# Design review: a nanobody against a Pseudonocardia LytTR domain

The target was a LytTR family DNA-binding domain-containing protein from Pseudonocardia.

Target sequence: MLPVEAAGRTRYVRREDVRFVEAHGDYVRLHLPGGSHLVRIPLSRLEEHWDPHRFVRVHRSFLLHLPAVRELRSDAGGGLLAHTDAGDVPVSRRHARDLRDQLLAAATAGALDGHRAPDGDGPGSDRGRP

Starting nanobody, numbered sequentially along the chain: QVQLVETGGGLVQPGGSLKLSCAASGSTSGIDPMGWYRQAPGKQRELVATMISTGSTFSEDSVKGRFTISRDNAKNTVYLQMNSLKPEDTAVYYCNAFDDDDRDKKYWGQGTQVTVSS

All structures and binding effects were computed, not measured, and may be mistaken.

## The CDR2 and CDR3 contacts

The first mutant combined T57S and D100R. In the starting design, the initial reference, the backbone of binder Thr57 hydrogen-bonded to target Arg29, while binder Asp100 lay against target His59 and Ser92 and paired backbones with Arg60. Predicted recognition of the target was poorer than in the reference, and no reliable pose emerged. An arginine may have been unwelcome so near target Arg60.

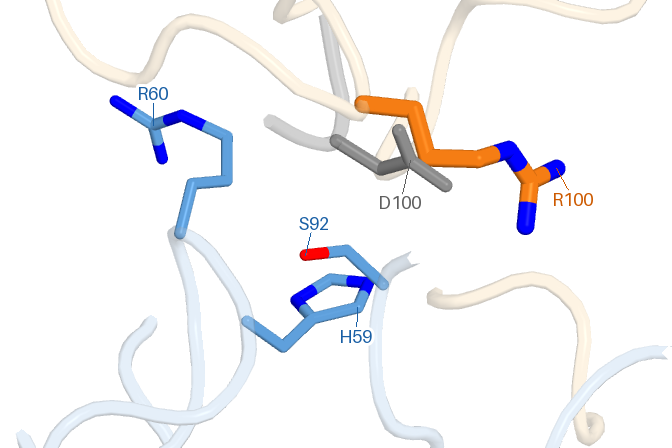
D100R is overlaid on the reference pose beside target His59, Arg60 and Ser92, with the old side chain gray, the new one orange and the target blue. Each close-up shows one of several predicted models, with close polar atoms joined by dashes; only those that persist from model to model count as bonds in the text.

T50Q and D102S changed a threonine hydrogen-bonded to target His24 and an aspartate that grazed target Arg94. With these swaps in place, the target was predicted to be engaged far better, and the mutant became the reference. Binder Gln50 kept the hydrogen bond and also packed against the histidine, while Ser102 only brushed target Arg60. Glutamine's longer reach plausibly helped, although neither swap was tested alone.

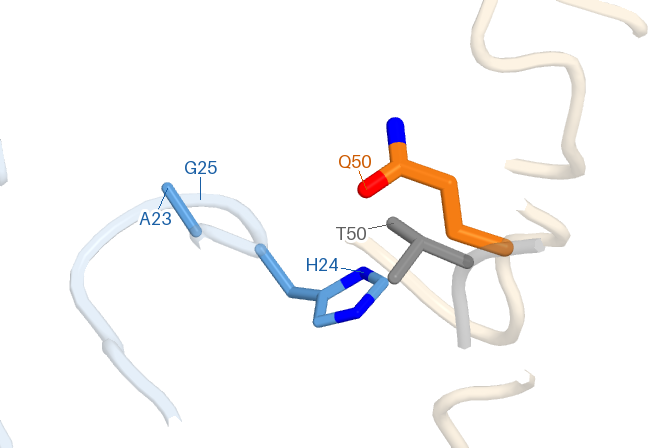
T50Q is shown with target Ala23, His24 and Gly25.

D32G, T57P and R103P came next. Binder Asp32 hydrogen-bonded to target His59 and Thr57 to target Arg29. Binder Arg103, whose backbone originally bonded to target Arg60, now formed a salt bridge with target Glu47 and lay against the like-charged Arg57. The computed binding outlook was strongly negative, with no dependable pose. Proline lacks a backbone amide hydrogen and glycine adds flexibility, so any of the three loops could have been disturbed.

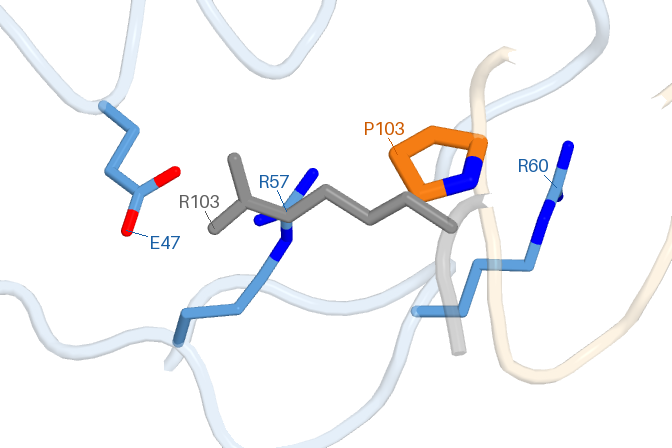
R103P is shown with target Glu47, Arg57 and Arg60.

T57R and F98L altered the threonine bonded to target Arg29 and a CDR3 phenylalanine resting on target Arg60. The mutant's modelled grip was far looser than the reference's, and its placement was uncertain. The added charge may have repelled target Arg29, and leucine lacks the flat aromatic face that suits packing against arginine.

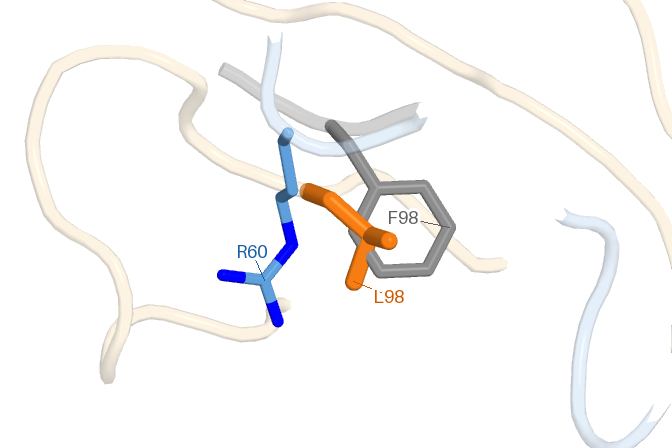
F98L is shown with target Arg60.

F98L was then paired with R103A, removing both the ring on target Arg60 and the salt bridge to target Glu47. The predicted effect was much weaker binding. No trustworthy pose was available to explain it, but the loss of the ring, shared with the previous mutant, was a reasonable suspect.

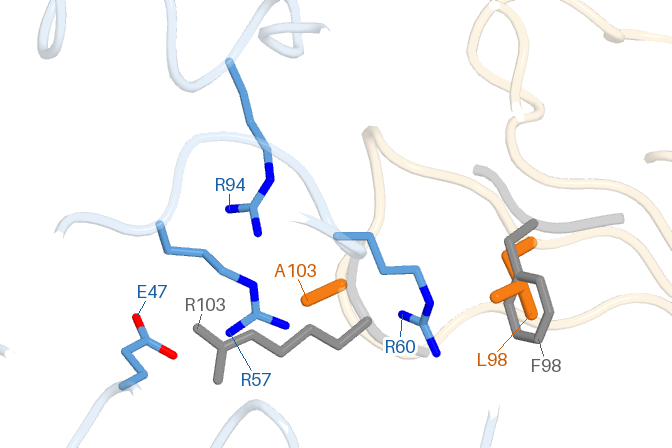
R103A and F98L are shown with target Glu47, Arg57, Arg60 and Arg94.

F58V and D99N replaced a CDR2 ring nestled against target His24, Tyr27 and Leu38 and a CDR3 aspartate that scarcely reached target Arg60. In the prediction, this looked like a far worse binder than the reference, without a settled pose. Valine was probably too small to cover the patch, though the aspartate could also have supported its own loop.

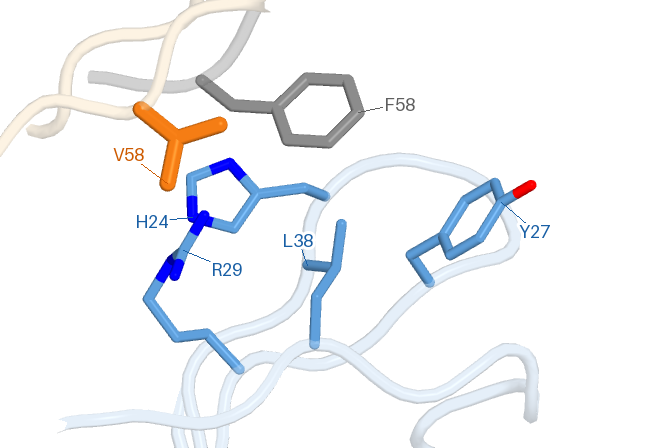
F58V is shown with target His24, Tyr27, Arg29 and Leu38.

F98M and S102L changed two neighbours of target Arg60, the first packed against it and the second in glancing contact. Predicted recognition was far poorer than in the reference, and the new contacts could not be assigned. Flexible methionine may have been a poor substitute for a rigid ring, or leucine may have burdened a polar loop.

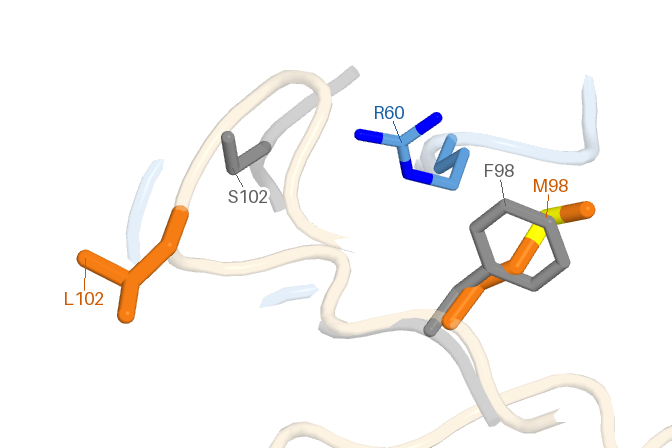
S102L and F98M are shown with target Arg60.

## Around target Pro90 and Arg94

S53Y, T54I and R103E were made together. Binder Ser53 skimmed target Pro90, Thr54 rested on that proline, and Arg103 still sat by target Glu47 and Arg57. With these swaps, modelled engagement was better, and all three were carried into a new reference.

Binder Tyr53 hydrogen-bonded to target Asp75 and packed against it and Pro90, while binder Ile54 kept the proline contact. Binder Glu103 gave up the salt bridge and only grazed target Arg94. Nearby, binder Asp100 rearranged its bonding to target Arg60 and gained a backbone hydrogen bond to Arg94, as binder Asp101 lost its bond to target Ser92 and its packing on Arg94. Fuller CDR2 packing or relief of repulsion from target Arg57 could have explained the gain.

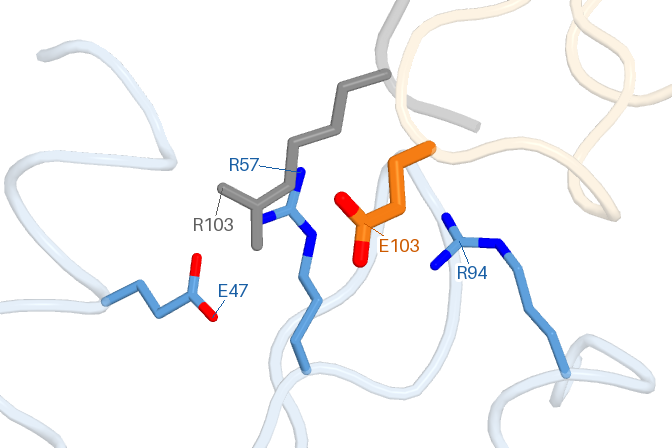
R103E is shown with target Glu47, Arg57 and Arg94.

S29D, D100W and S102N followed. Binder Ser29 hydrogen-bonded to target Arg93, and Ser102 lightly touched target Arg94. Binder Asp100 formed a salt bridge with that same arginine while contacting target His59, Arg60 and Ser92. The predicted outlook for binding was sharply negative, with no credible pose. As with D100R, a bulky residue had replaced a small acid in basic surroundings, which probably cost both fit and charge pairing.

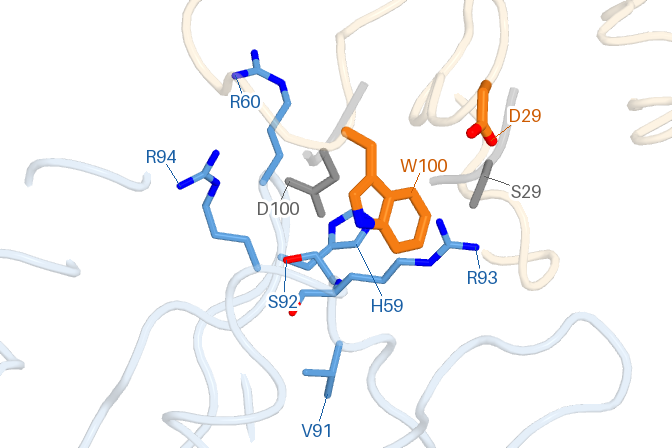
D100W and S29D are shown with target His59, Arg60, Ser92, Arg93 and Arg94.

## CDR2 and the target's strands

F58R and S102G exchanged the ring on target His24, Tyr27 and Leu38 and the serine at the edge of target Arg94. The computed grip was much looser than before, and the binder could not be placed reliably. Arginine would have brought charge onto a partly nonpolar patch near target Arg29, while glycine may have slackened CDR3.

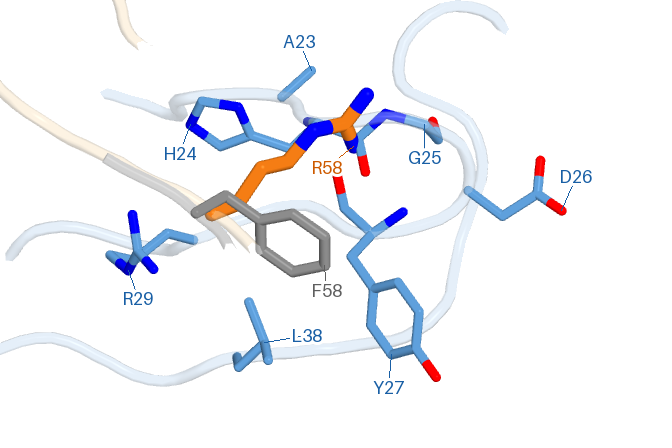
F58R is overlaid on the reference pose near target His24, Tyr27, Arg29 and Leu38.

I54M and T57Q changed the residues touching target Pro90 and Arg29, respectively. The expected effect was far weaker binding, and no clear pose formed. Both swaps removed a beta-branched side chain, which may have helped hold CDR2 in shape.

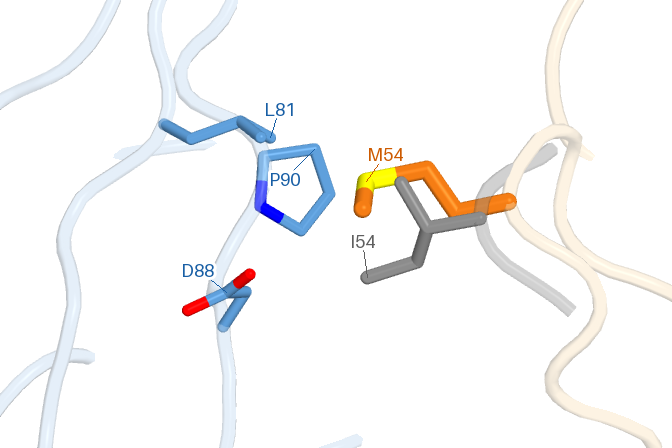
I54M is shown with target Leu81, Asp88 and Pro90.

F58D and F98V replaced both interface phenylalanines, one on target His24, Tyr27 and Leu38 and the other on target Arg60. As modelled, the mutant looked like a much worse binder than the reference. Its pose was unresolved, but neither a short acid nor valine seemed likely to replace a ring's packing surface.

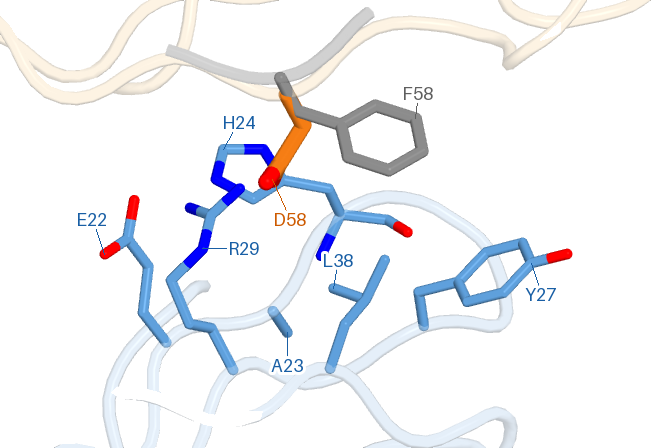
F58D is overlaid on the reference pose near target Glu22, His24, Tyr27 and Leu38.

Y53D, I54L and F98L altered the tyrosine bonded to target Asp75, the isoleucine on target Pro90 and the ring on target Arg60. Computed recognition fell far below that of the reference, leaving no convincing pose. Binder Asp53 may have repelled target Asp75, though F98L had already appeared in mutants that fared as badly.

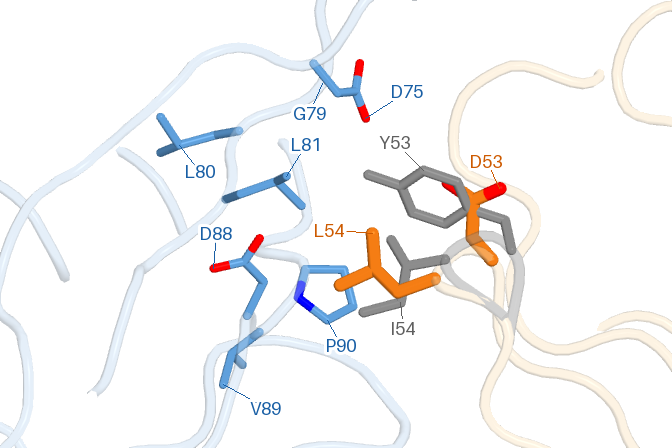
I54L and Y53D are overlaid on the reference pose near target Asp75, Leu81, Asp88 and Pro90.

Y53R and S56Y replaced the tyrosine on target Asp75 and Pro90 and a serine hydrogen-bonded to target Glu22. With this pair in place, the target was predicted to be engaged better, and the mutant became the reference.

Binder Arg53 formed a salt bridge with target Asp75. Binder Tyr56 spread across target Phe20, Glu22, His31 and Phe62 and hydrogen-bonded to the backbone of Asp88. Binder Ile54 also gained packing on target Leu81 and Asp88, while binder Ser29 lost its bond to target Arg93. Charge pairing and coverage of an aromatic patch could both have contributed.

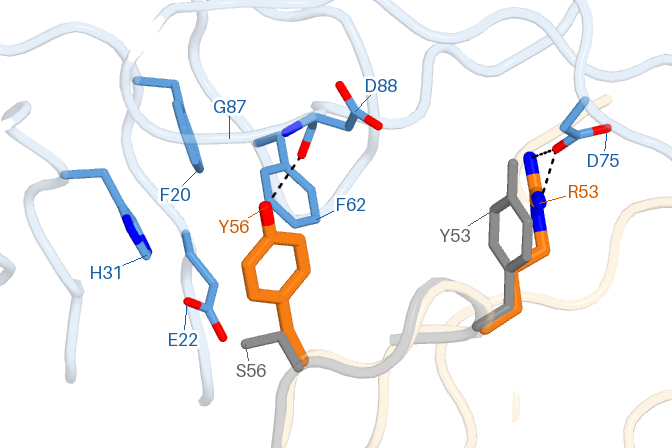
S56Y and Y53R are shown with target Phe20, Glu22, His31, Phe62, Asp75 and Asp88.

## Target Arg60 and the CDR2 packing surface

P33Q, F58L and D104H came together. Binder Pro33 and Asp104 both lay against target Arg60, the aspartate forming a salt bridge, and binder Phe58 still covered target His24, Tyr27 and Leu38. The modelled binding outlook was heavily negative, with no pose firm enough to interpret. Losing the charge pair, the ring or proline's rigidity could each have mattered.

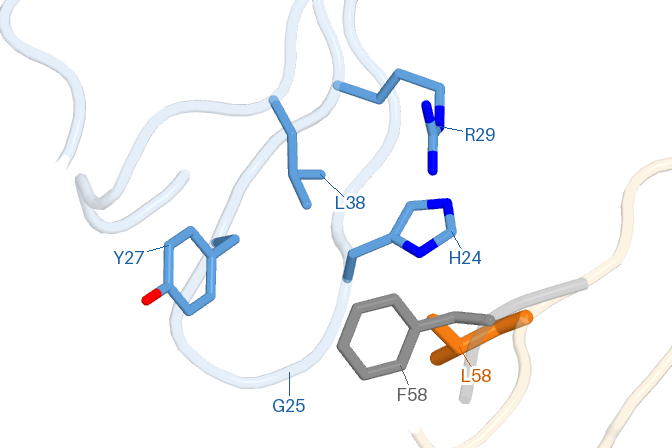
F58L is shown with target His24, Tyr27, Arg29 and Leu38.

Y56E and D104E changed the tyrosine on target Phe20, Glu22, His31 and Phe62 and lengthened the acid paired with target Arg60. The predicted grip was far looser than before, and the pose was in doubt. Binder Glu56 probably sacrificed aromatic packing while placing a like charge beside target Glu22.

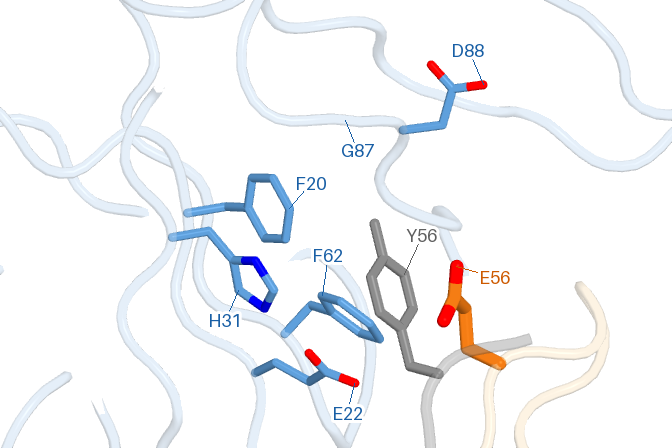
Y56E is shown with target Phe20, Glu22, His31, Phe62 and Asp88.

P33T and I54K replaced the proline against target Arg60 and the isoleucine against target Leu81, Asp88 and Pro90. The computed effect was much weaker binding, and the pose shifted. Binder Thr33 merely brushed target His59, and Lys54 found no lasting partner. Binder Arg53 gained contacts with target Leu80, Pro90 and Val91, but binder Gln50 and Ile52 lost their packing on target His24, as did Tyr56 on target His31. Lysine may have been too polar for the site, though P33T could have shared the blame.

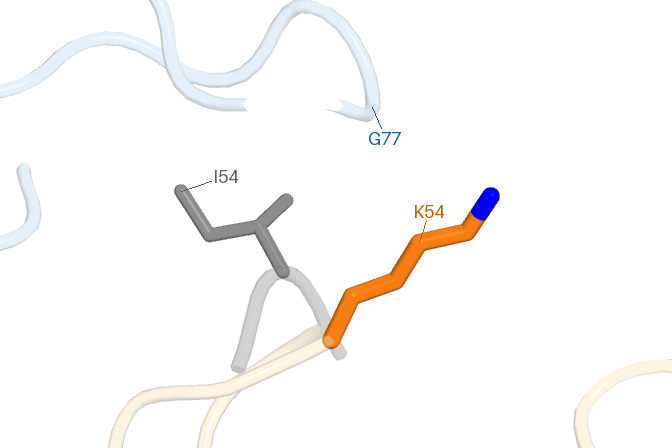
I54K is shown near target Gly77, with the reference binder overlaid on the new pose.

## The whole interface

The best design was the reference established by Y53R and S56Y. It differed from the start by T50Q, S53R, T54I, S56Y, D102S and R103E, and was predicted to bind far better, with a confidently modelled interface.

Final sequence: QVQLVETGGGLVQPGGSLKLSCAASGSTSGIDPMGWYRQAPGKQRELVAQMIRIGYTFSEDSVKGRFTISRDNAKNTVYLQMNSLKPEDTAVYYCNAFDDDSEDKKYWGQGTQVTVSS

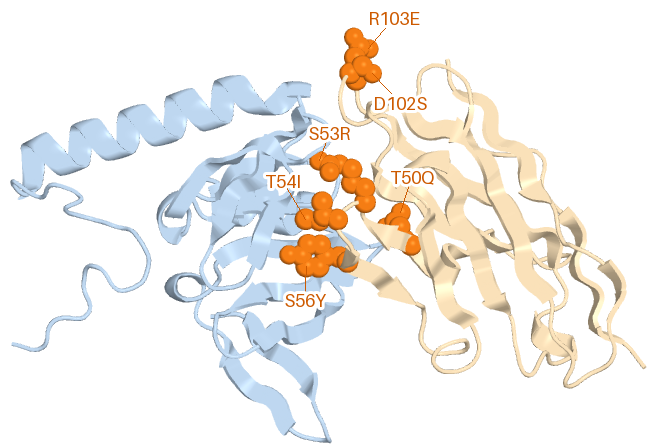
The final complex is shown with the target pale blue, the binder pale orange and the side chains that differ from the start as orange spheres.

The predictions favored broad CDR2 coverage of the target's strands, although no swap was tested singly. That meant binder Gln50 on target His24, Ile52 on target His24 and Phe62, and a residue at 53 able to bond with target Asp75, either arginine or tyrosine. It also meant beta-branched isoleucine at 54, tyrosine at 56 on the aromatic patch, and phenylalanine at 58.

Around the target's arginines, the predictions favored acids and close packing. Binder Asp100, Asp101 and Asp104 paired with target Arg94, Arg93 and Arg60, respectively. Binder Pro33 and Phe98 also pressed against target Arg60, and binder Asp32 bonded to target His59.

The binder changes to avoid, on this evidence, were replacing either interface phenylalanine, adding bulk at 100, putting acids at 53 or 56, and exchanging Ile54 for leucine, methionine or lysine. Every mutant that altered Pro33, Thr57 or Asp104 was also predicted to bind worse, even though Thr57 made its hydrogen bond through the backbone.